Target, a BrnT family toxin from Collinsella tanakaei: MLRFEWSQNKSEANLVKHGIDFAEATAHWSDPYGLVMPSNRRGERRYSLYARHSGAVWTAAYTMRGDIIRVITVCRATRWEAAEYDRYRFER

Starting binder, an 89-residue minibinder: MSPAERRAAAREGFSQFYRATLQPILRPELYADDDDDDDDGGALSPEETLAQLEAAFRAFLESADPPFRRFGPDFFEEQFRELLEELLQ

Co-folded model of the target and the binder:
Amino acid sequence: MLRFEWSQNKSEANLVKHGIDFAEATAHWSDPYGLVMPSNRRGERRYSLYARHSGAVWTAAYTMRGDIIRVITVCRATRWEAAEYDRYRFER
Amino acid sequence: MSPAERRAAAREGFSQFYRATLQPILRPELYADDDDDDDDGGALSPEETLAQLEAAFRAFLESADPPFRRFGPDFFEEQFRELLEELLQ
């Protein structure tokens, strides 16, 4: 079972800005075709997840706190990022 | 290498450039401070975002080596233009 944490204020802001709160977004980590891309912010290890949910592709930014997924932002994927999700899914 | 294989390799090269360089400029919200609830990643004006994306792409085109030499710059210019069209909508 995956474990999550987040700032409740950020989750509420994300719902207003992007149409999804982080509780709903936890389903994105169960996408069997989800694409995890490591990133780096000021030397901090972060990850991006591209995942399909309800017919759309979403991009999440998160970090790991041990084995806990710390969700930072979730927004709709751009057209380019959605195309990356599709490309890796069908070319793997 | 077939034409289809060359196009796929060029797409992968641009994808790496996007992730390393363009995405932090285009999607600053993904790079926001986790500990600051008011930080949305330091969003720039559309004009400033475009300027930074264009500068990054120019540097990519001027790099001394390799994705361009194998695949030609026209493909990369088209991919960049398509990305900018989404931004400007």

The site has two parts. A target helix presents Trp80, Glu81, Glu84 and Arg87 to the binder's first helix, while the binder's third helix reaches Thr78, Arg79 and Trp80. Nearby, an acidic binder loop crosses target strands bearing Thr59, Ala61 and Thr73, in a region bordered by the basic Lys10, Arg41, Arg46, Arg65 and Arg70. Every structure and every effect of a sequence change described here is computed rather than measured.

## Design 1: position 27

The substitution p.Arg27Lys is predicted to strengthen binding. In the binder loop, Arg27 lies against target Thr78, hydrogen bonds to the backbone of Arg76 and forms a salt bridge with Glu81. Lysine keeps all this, adds a hydrogen bond to Thr59 and rests against Cys75 and Glu81. Its slimmer tip may fit better while supplying the same charge. Binder Glu29 also trades a backbone hydrogen bond with target Thr73 for bonds to Lys17 and His18. Lys27 is carried forward.

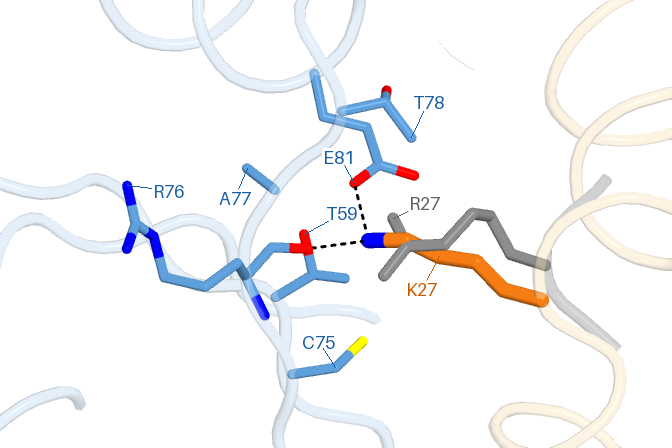
Position 27 with p.Arg27Lys near target Thr59, Cys75, Arg76, Thr78 and Glu81, with the old side chain gray, the new one orange and target residues blue. Dashes in these pictures mark polar contacts in a single prediction; the discussion ignores those that don't recur across predictions.

## Design 2: positions 19 and 79

Together, p.Arg19Ile + p.Gln79Leu are predicted to impair binding severely. In the first helix, Ile19 keeps arginine's contact with target Met37 and adds Ser39. In the third, Leu79 only grazes target Trp80, against which glutamine rested. Binder Ser15 also loses its hydrogen bond to target Glu84. The helices may sit less well on the target, but neither substitution can be singled out, and both are dropped.

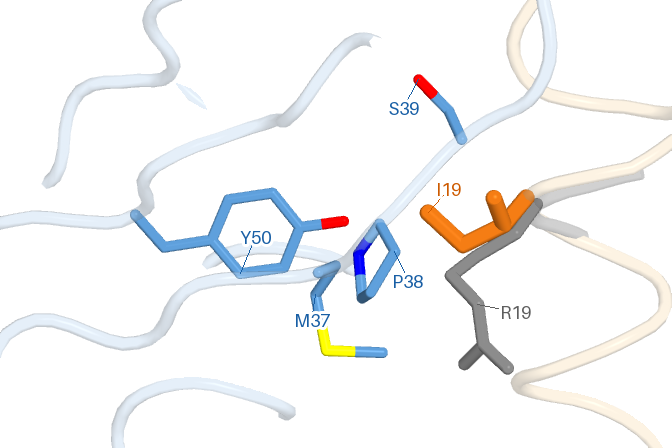
The p.Arg19Ile substitution beside target Met37, Pro38, Ser39 and Tyr50.

## Design 3: positions 33 and 86

The pair p.Asp33Glu + p.Glu86Pro comes out behind in the prediction. Loop residue 33 keeps its backbone hydrogen bond to target Lys10 and gains a salt bridge with Arg41. In the third helix, however, Pro86 gives up glutamate's contacts with target Thr78 and Arg79, and binder Glu29 and Asp37 lose polar contacts too. Proline lacks an amide hydrogen and tends to disrupt helices, so it is a plausible cause, though it is not tested alone. Neither change stays.

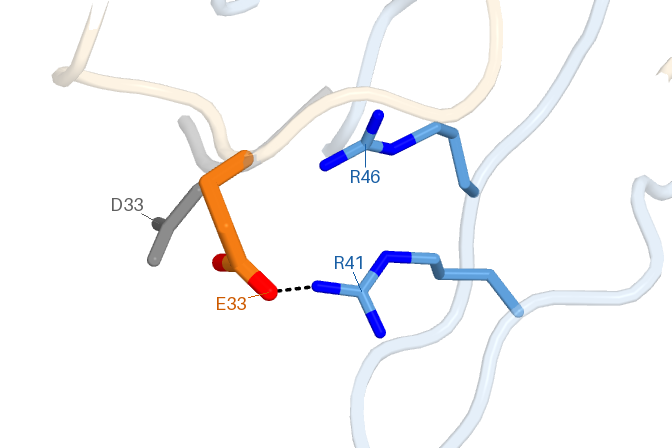
The p.Asp33Glu substitution with target Arg41 and Arg46.

## Design 4: position 18

On its own, p.Tyr18Gln is predicted to be very harmful. From the first helix, Tyr18 lays its ring against target Trp80 and Glu81 and hydrogen bonds to Thr78 and Glu81. With glutamine, the binder cannot be placed reliably, so there are no new contacts to read. Glutamine can form hydrogen bonds but has no broad aromatic face, which suggests that the ring's shape and reach matter. Tyr18 remains.

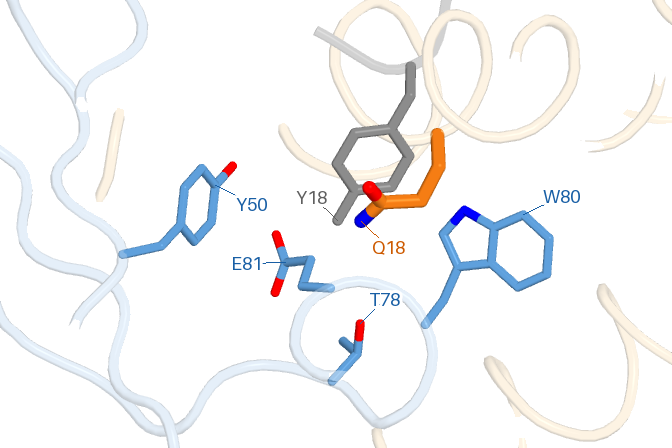
The p.Tyr18Gln substitution among target Tyr50, Thr78, Trp80 and Glu81.

## Design 5: positions 33 and 73

The combination p.Asp33Pro + p.Pro73Lys is predicted to improve binding. Pro33 preserves the backbone hydrogen bond to target Lys10, and binder position 73, in the third helix, has no lasting contact before or after. Binder Asp35 gains a backbone bond to Lys10, while Asp37 loses its bonds to target Ser7 and Asn9. These contacts do little to explain the gain. Adding proline might stiffen the loop, and removing it might steady the helix, but the effects cannot be separated. Both join Lys27 in the best design so far.

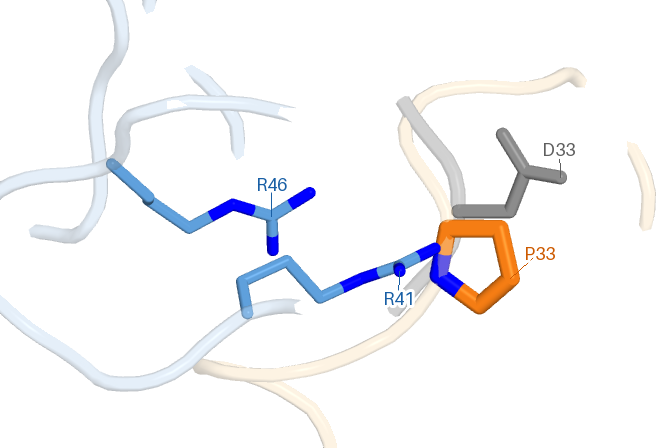
The p.Asp33Pro substitution near target Arg41 and Arg46.

## Design 6: position 29

Reversing a loop charge with p.Glu29Arg is predicted to weaken binding greatly. Glu29 forms a salt bridge with target Lys17 and a hydrogen bond with His18. The arginine variant yields no trustworthy arrangement of the complex. A long, positive side chain beside Lys17 could cause repulsion or crowding, although this is inferred only from the old contacts. Glu29 is retained.

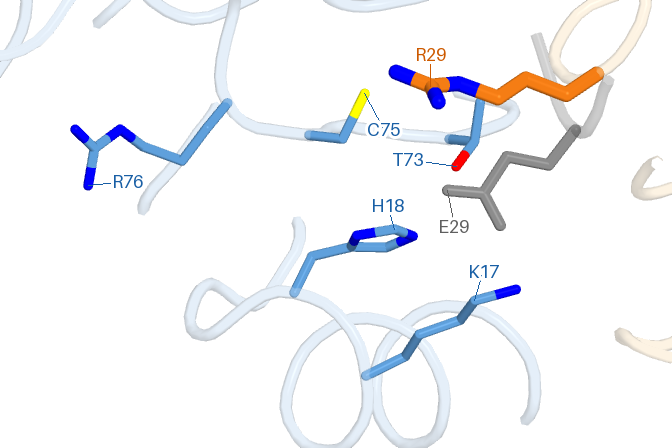
The p.Glu29Arg substitution with target Lys17, His18, Thr73, Cys75 and Arg76.

## Design 7: position 20

The substitution p.Ala20Gly is predicted to be harmless. Ala20, in the first helix, only brushes target Asn40, and glycine loses that touch, while binder Tyr31 gains contact with target Arg41. The methyl group seems to contribute little. With no gain, the change is not kept.

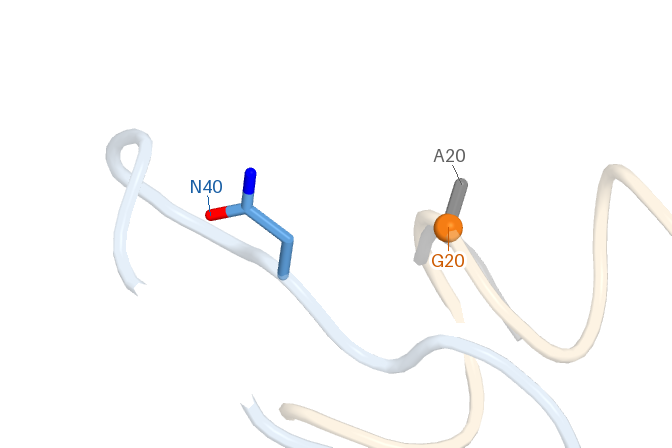
The p.Ala20Gly substitution next to target Asn40.

## Design 8: positions 11 and 19

In the first helix, p.Arg11Tyr + p.Arg19Val are predicted to be harmful. Arg11 lies against target Trp80 and Arg87 and forms a salt bridge with Glu84. Tyrosine touches these same residues and replaces the like-charge approach to Arg87 with a hydrogen bond, but forfeits the salt bridge. The short Val19 just skims target Met37, Pro38 and Tyr50. Either the lost charge pair or the looser fit could be responsible, and both arginines stay.

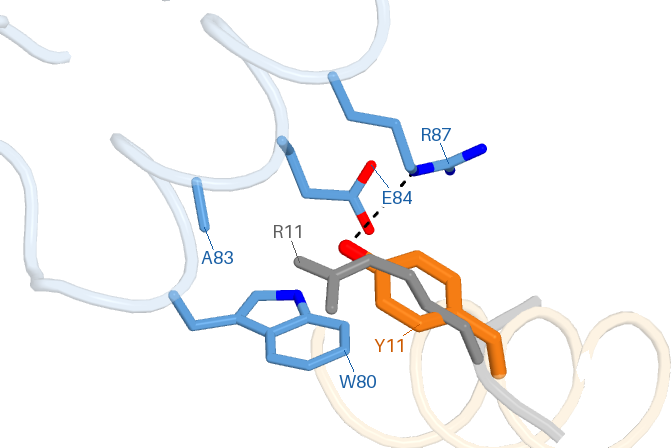
The p.Arg11Tyr substitution beside target Trp80, Ala83, Glu84 and Arg87.

## Design 9: positions 36 and 39

With p.Asp36Glu + p.Asp39Gly, predicted binding is essentially unchanged. In the loop, Asp36 has only glancing contact with target Ser7 and Lys10, and Asp39 has no persistent partner. Neither replacement engages the target. Binder Asp35 exchanges its backbone bond to Lys10 for a salt bridge with target Arg70, suggesting that this stretch can rearrange cheaply. Neither substitution is adopted.

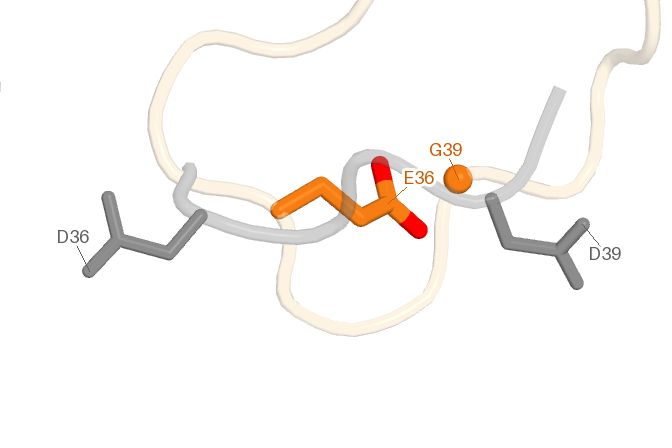
The p.Asp36Glu + p.Asp39Gly substitutions, with the old binder laid onto the new pose and no target residue close enough to draw.

## Design 10: position 36

Alone, p.Asp36Glu is predicted to be neutral. The longer acid stays at the fringe of target Lys10. Binder Asp34 loses contact with target Ile72 and Asp35 loses its backbone bond to Lys10, with no evident cost, so these contacts appear dispensable. Asp36 stays.

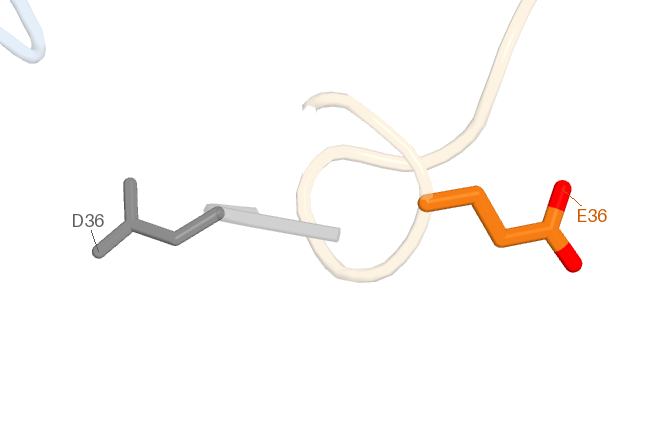
The p.Asp36Glu substitution, with the old binder laid onto the new pose and no target residue near enough to show.

## Design 11: position 29

The substitution p.Glu29Gln comes out about level in the prediction. Glutamine loses the bonds to target Lys17 and His18 and only lightly touches His18, Thr73 and Cys75. Binder Asp38 now pairs with Lys17, which may compensate. Set beside design 6, this suggests that position 29 can do without its negative charge but cannot accommodate arginine. Glu29 remains.

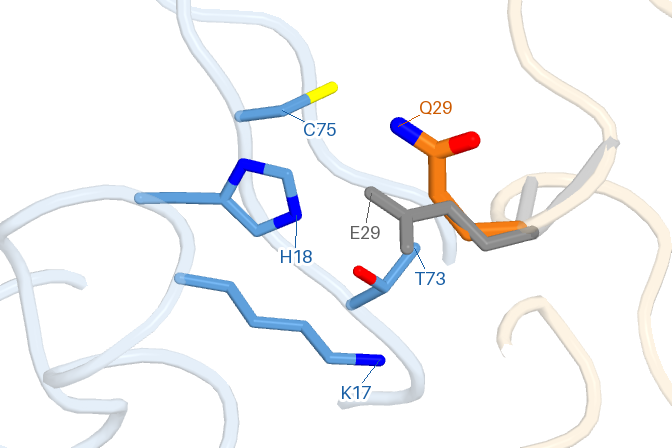
The p.Glu29Gln substitution with target Lys17, His18, Thr73 and Cys75.

## Design 12: positions 31 and 32

The loop substitutions p.Tyr31His + p.Ala32Lys are predicted to impair binding. Their backbone hydrogen bonds, to target Arg41 and Arg46 respectively, survive, but histidine loses tyrosine's contact with Asn40. Binder Asp34 gains a salt bridge with target Lys10, while Pro33 loses its bond to that residue and Arg11 lets go of target Trp80 and Glu84. The smaller ring or the added positive charge near target arginines may shift the binder. Both changes are discarded.

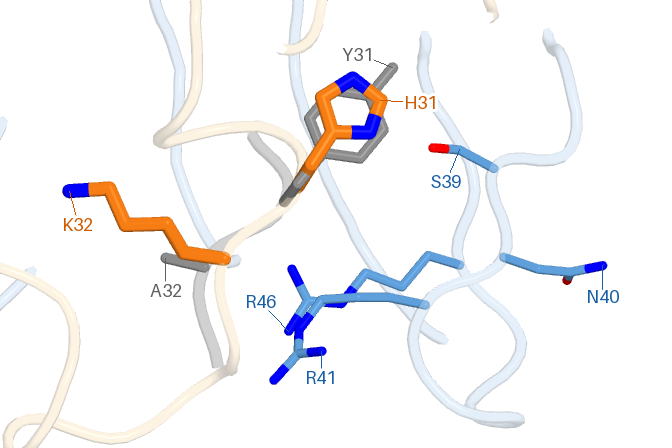
The p.Tyr31His + p.Ala32Lys substitutions near target Ser39, Asn40, Arg41 and Arg46.

## Design 13: position 30

The substitution p.Leu30Asp falls far behind in the prediction. Leu30 extends from the loop onto target Thr59 and Ala61, and its backbone bonds to Arg46. Aspartate keeps the backbone bond and the Ala61 contact and hydrogen bonds to Thr73, but leaves Thr59. Binder Ser15, Gln23 and Lys27 lose hydrogen bonds to target Glu84, Glu81 and Arg76, respectively. Stripping water from a carboxylate on this largely nonpolar patch probably costs more than new hydrogen bonds repay. Leu30 is kept.

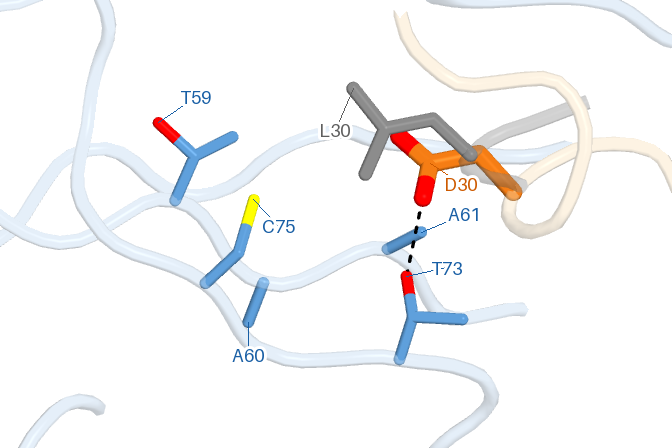
The p.Leu30Asp substitution over target Thr59, Ala60, Ala61, Thr73 and Cys75.

## Design 14: positions 12 and 30

Together, p.Glu12Asp + p.Leu30Glu are predicted to weaken binding sharply. In the first helix, Asp12 preserves the salt bridge with target Arg87. Glu30 touches target Ala61 and Thr73 but, like aspartate, loses Thr59. Design 13 makes the acid at position 30 the likelier cause, though a contribution from Asp12 cannot be excluded. Neither is carried forward.

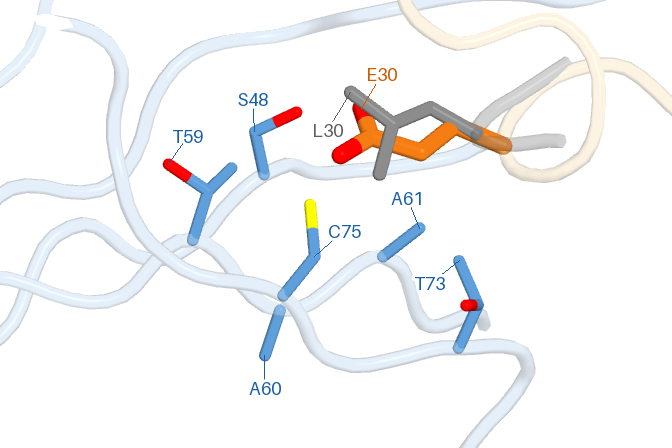
The p.Leu30Glu substitution with target Ser48, Thr59, Ala61, Thr73 and Cys75.

## Design 15: position 33

The substitution p.Pro33Trp is predicted to make little difference. Tryptophan keeps the backbone bond to target Lys10 and lays its ring against Arg41 and Arg42, while the neighbouring binder aspartates gain some contacts and lose others. Aromatic rings pair well with arginine, yet the extra contact brings no net benefit here. Proline's rigidity therefore seems not to be essential, but Pro33 stays.

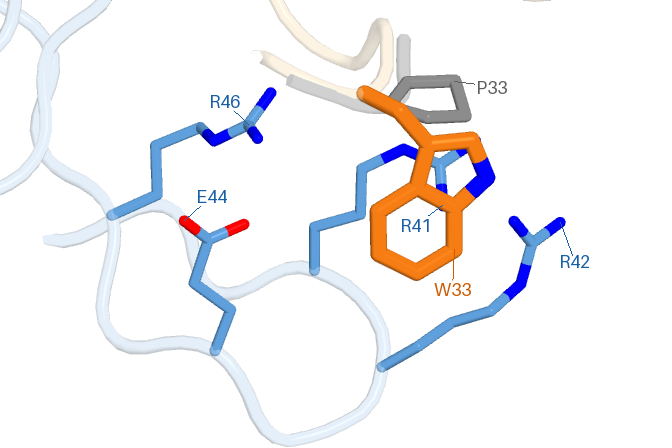
The p.Pro33Trp substitution beside target Arg41, Arg42, Glu44 and Arg46.

## Design 16: positions 14 and 36

The pair p.Phe14Leu + p.Asp36Leu is predicted to be strongly harmful. In the first helix, Leu14 still meets target Trp80, but binder Phe75 loses its contact with that ring. In the loop, Leu36 gains a backbone bond to target Lys10 as Asp35 loses one. A poorer aromatic fit around Trp80 is a reasonable explanation, although removing an acid near Lys10 may also matter. Both are dropped.

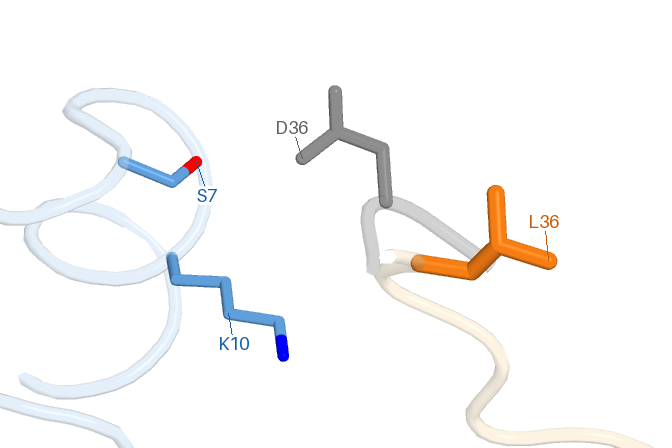
The p.Asp36Leu substitution near target Ser7 and Lys10.

## The resulting binder

The best design overall is design 5, carrying p.Arg27Lys + p.Asp33Pro + p.Pro73Lys. It comes out far ahead of the start in the prediction, and its interface is modelled with confidence.

Final binder: MSPAERRAAAREGFSQFYRATLQPILKPELYAPDDDDDDDGGALSPEETLAQLEAAFRAFLESADPPFRRFGKDFFEEQFRELLEELLQ

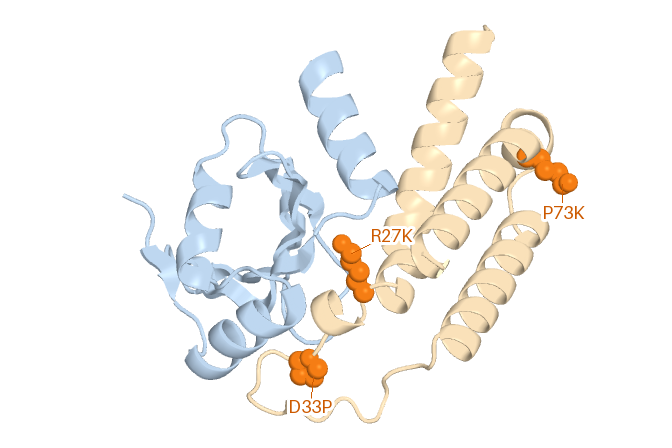
The whole final complex, with the target pale blue, the binder pale orange and side chains that differ from the start as orange spheres.

The predictions favor a binder with Tyr18 against target Trp80 and Glu81, a hydrophobic Leu30 over Thr59 and Ala61, and lysine rather than arginine at position 27, near Glu81. Binder Arg11, Phe14, Arg19, Tyr31, Gln79 and Glu86 also look worth preserving, though each is changed only alongside another residue. The modelled loop holds target Lys10, Arg41 and Arg46 through its backbone, and binder Asp34 pairs with Arg65 and Arg70.

The predictions favor keeping Pro33 and Lys73 as a pair, and leave some freedom at binder positions 20, 33, 36 and 39. Position 29 accepts glutamate or glutamine. Above all, they argue against losing the ring at position 18, placing arginine at 29 or putting an acid at 30.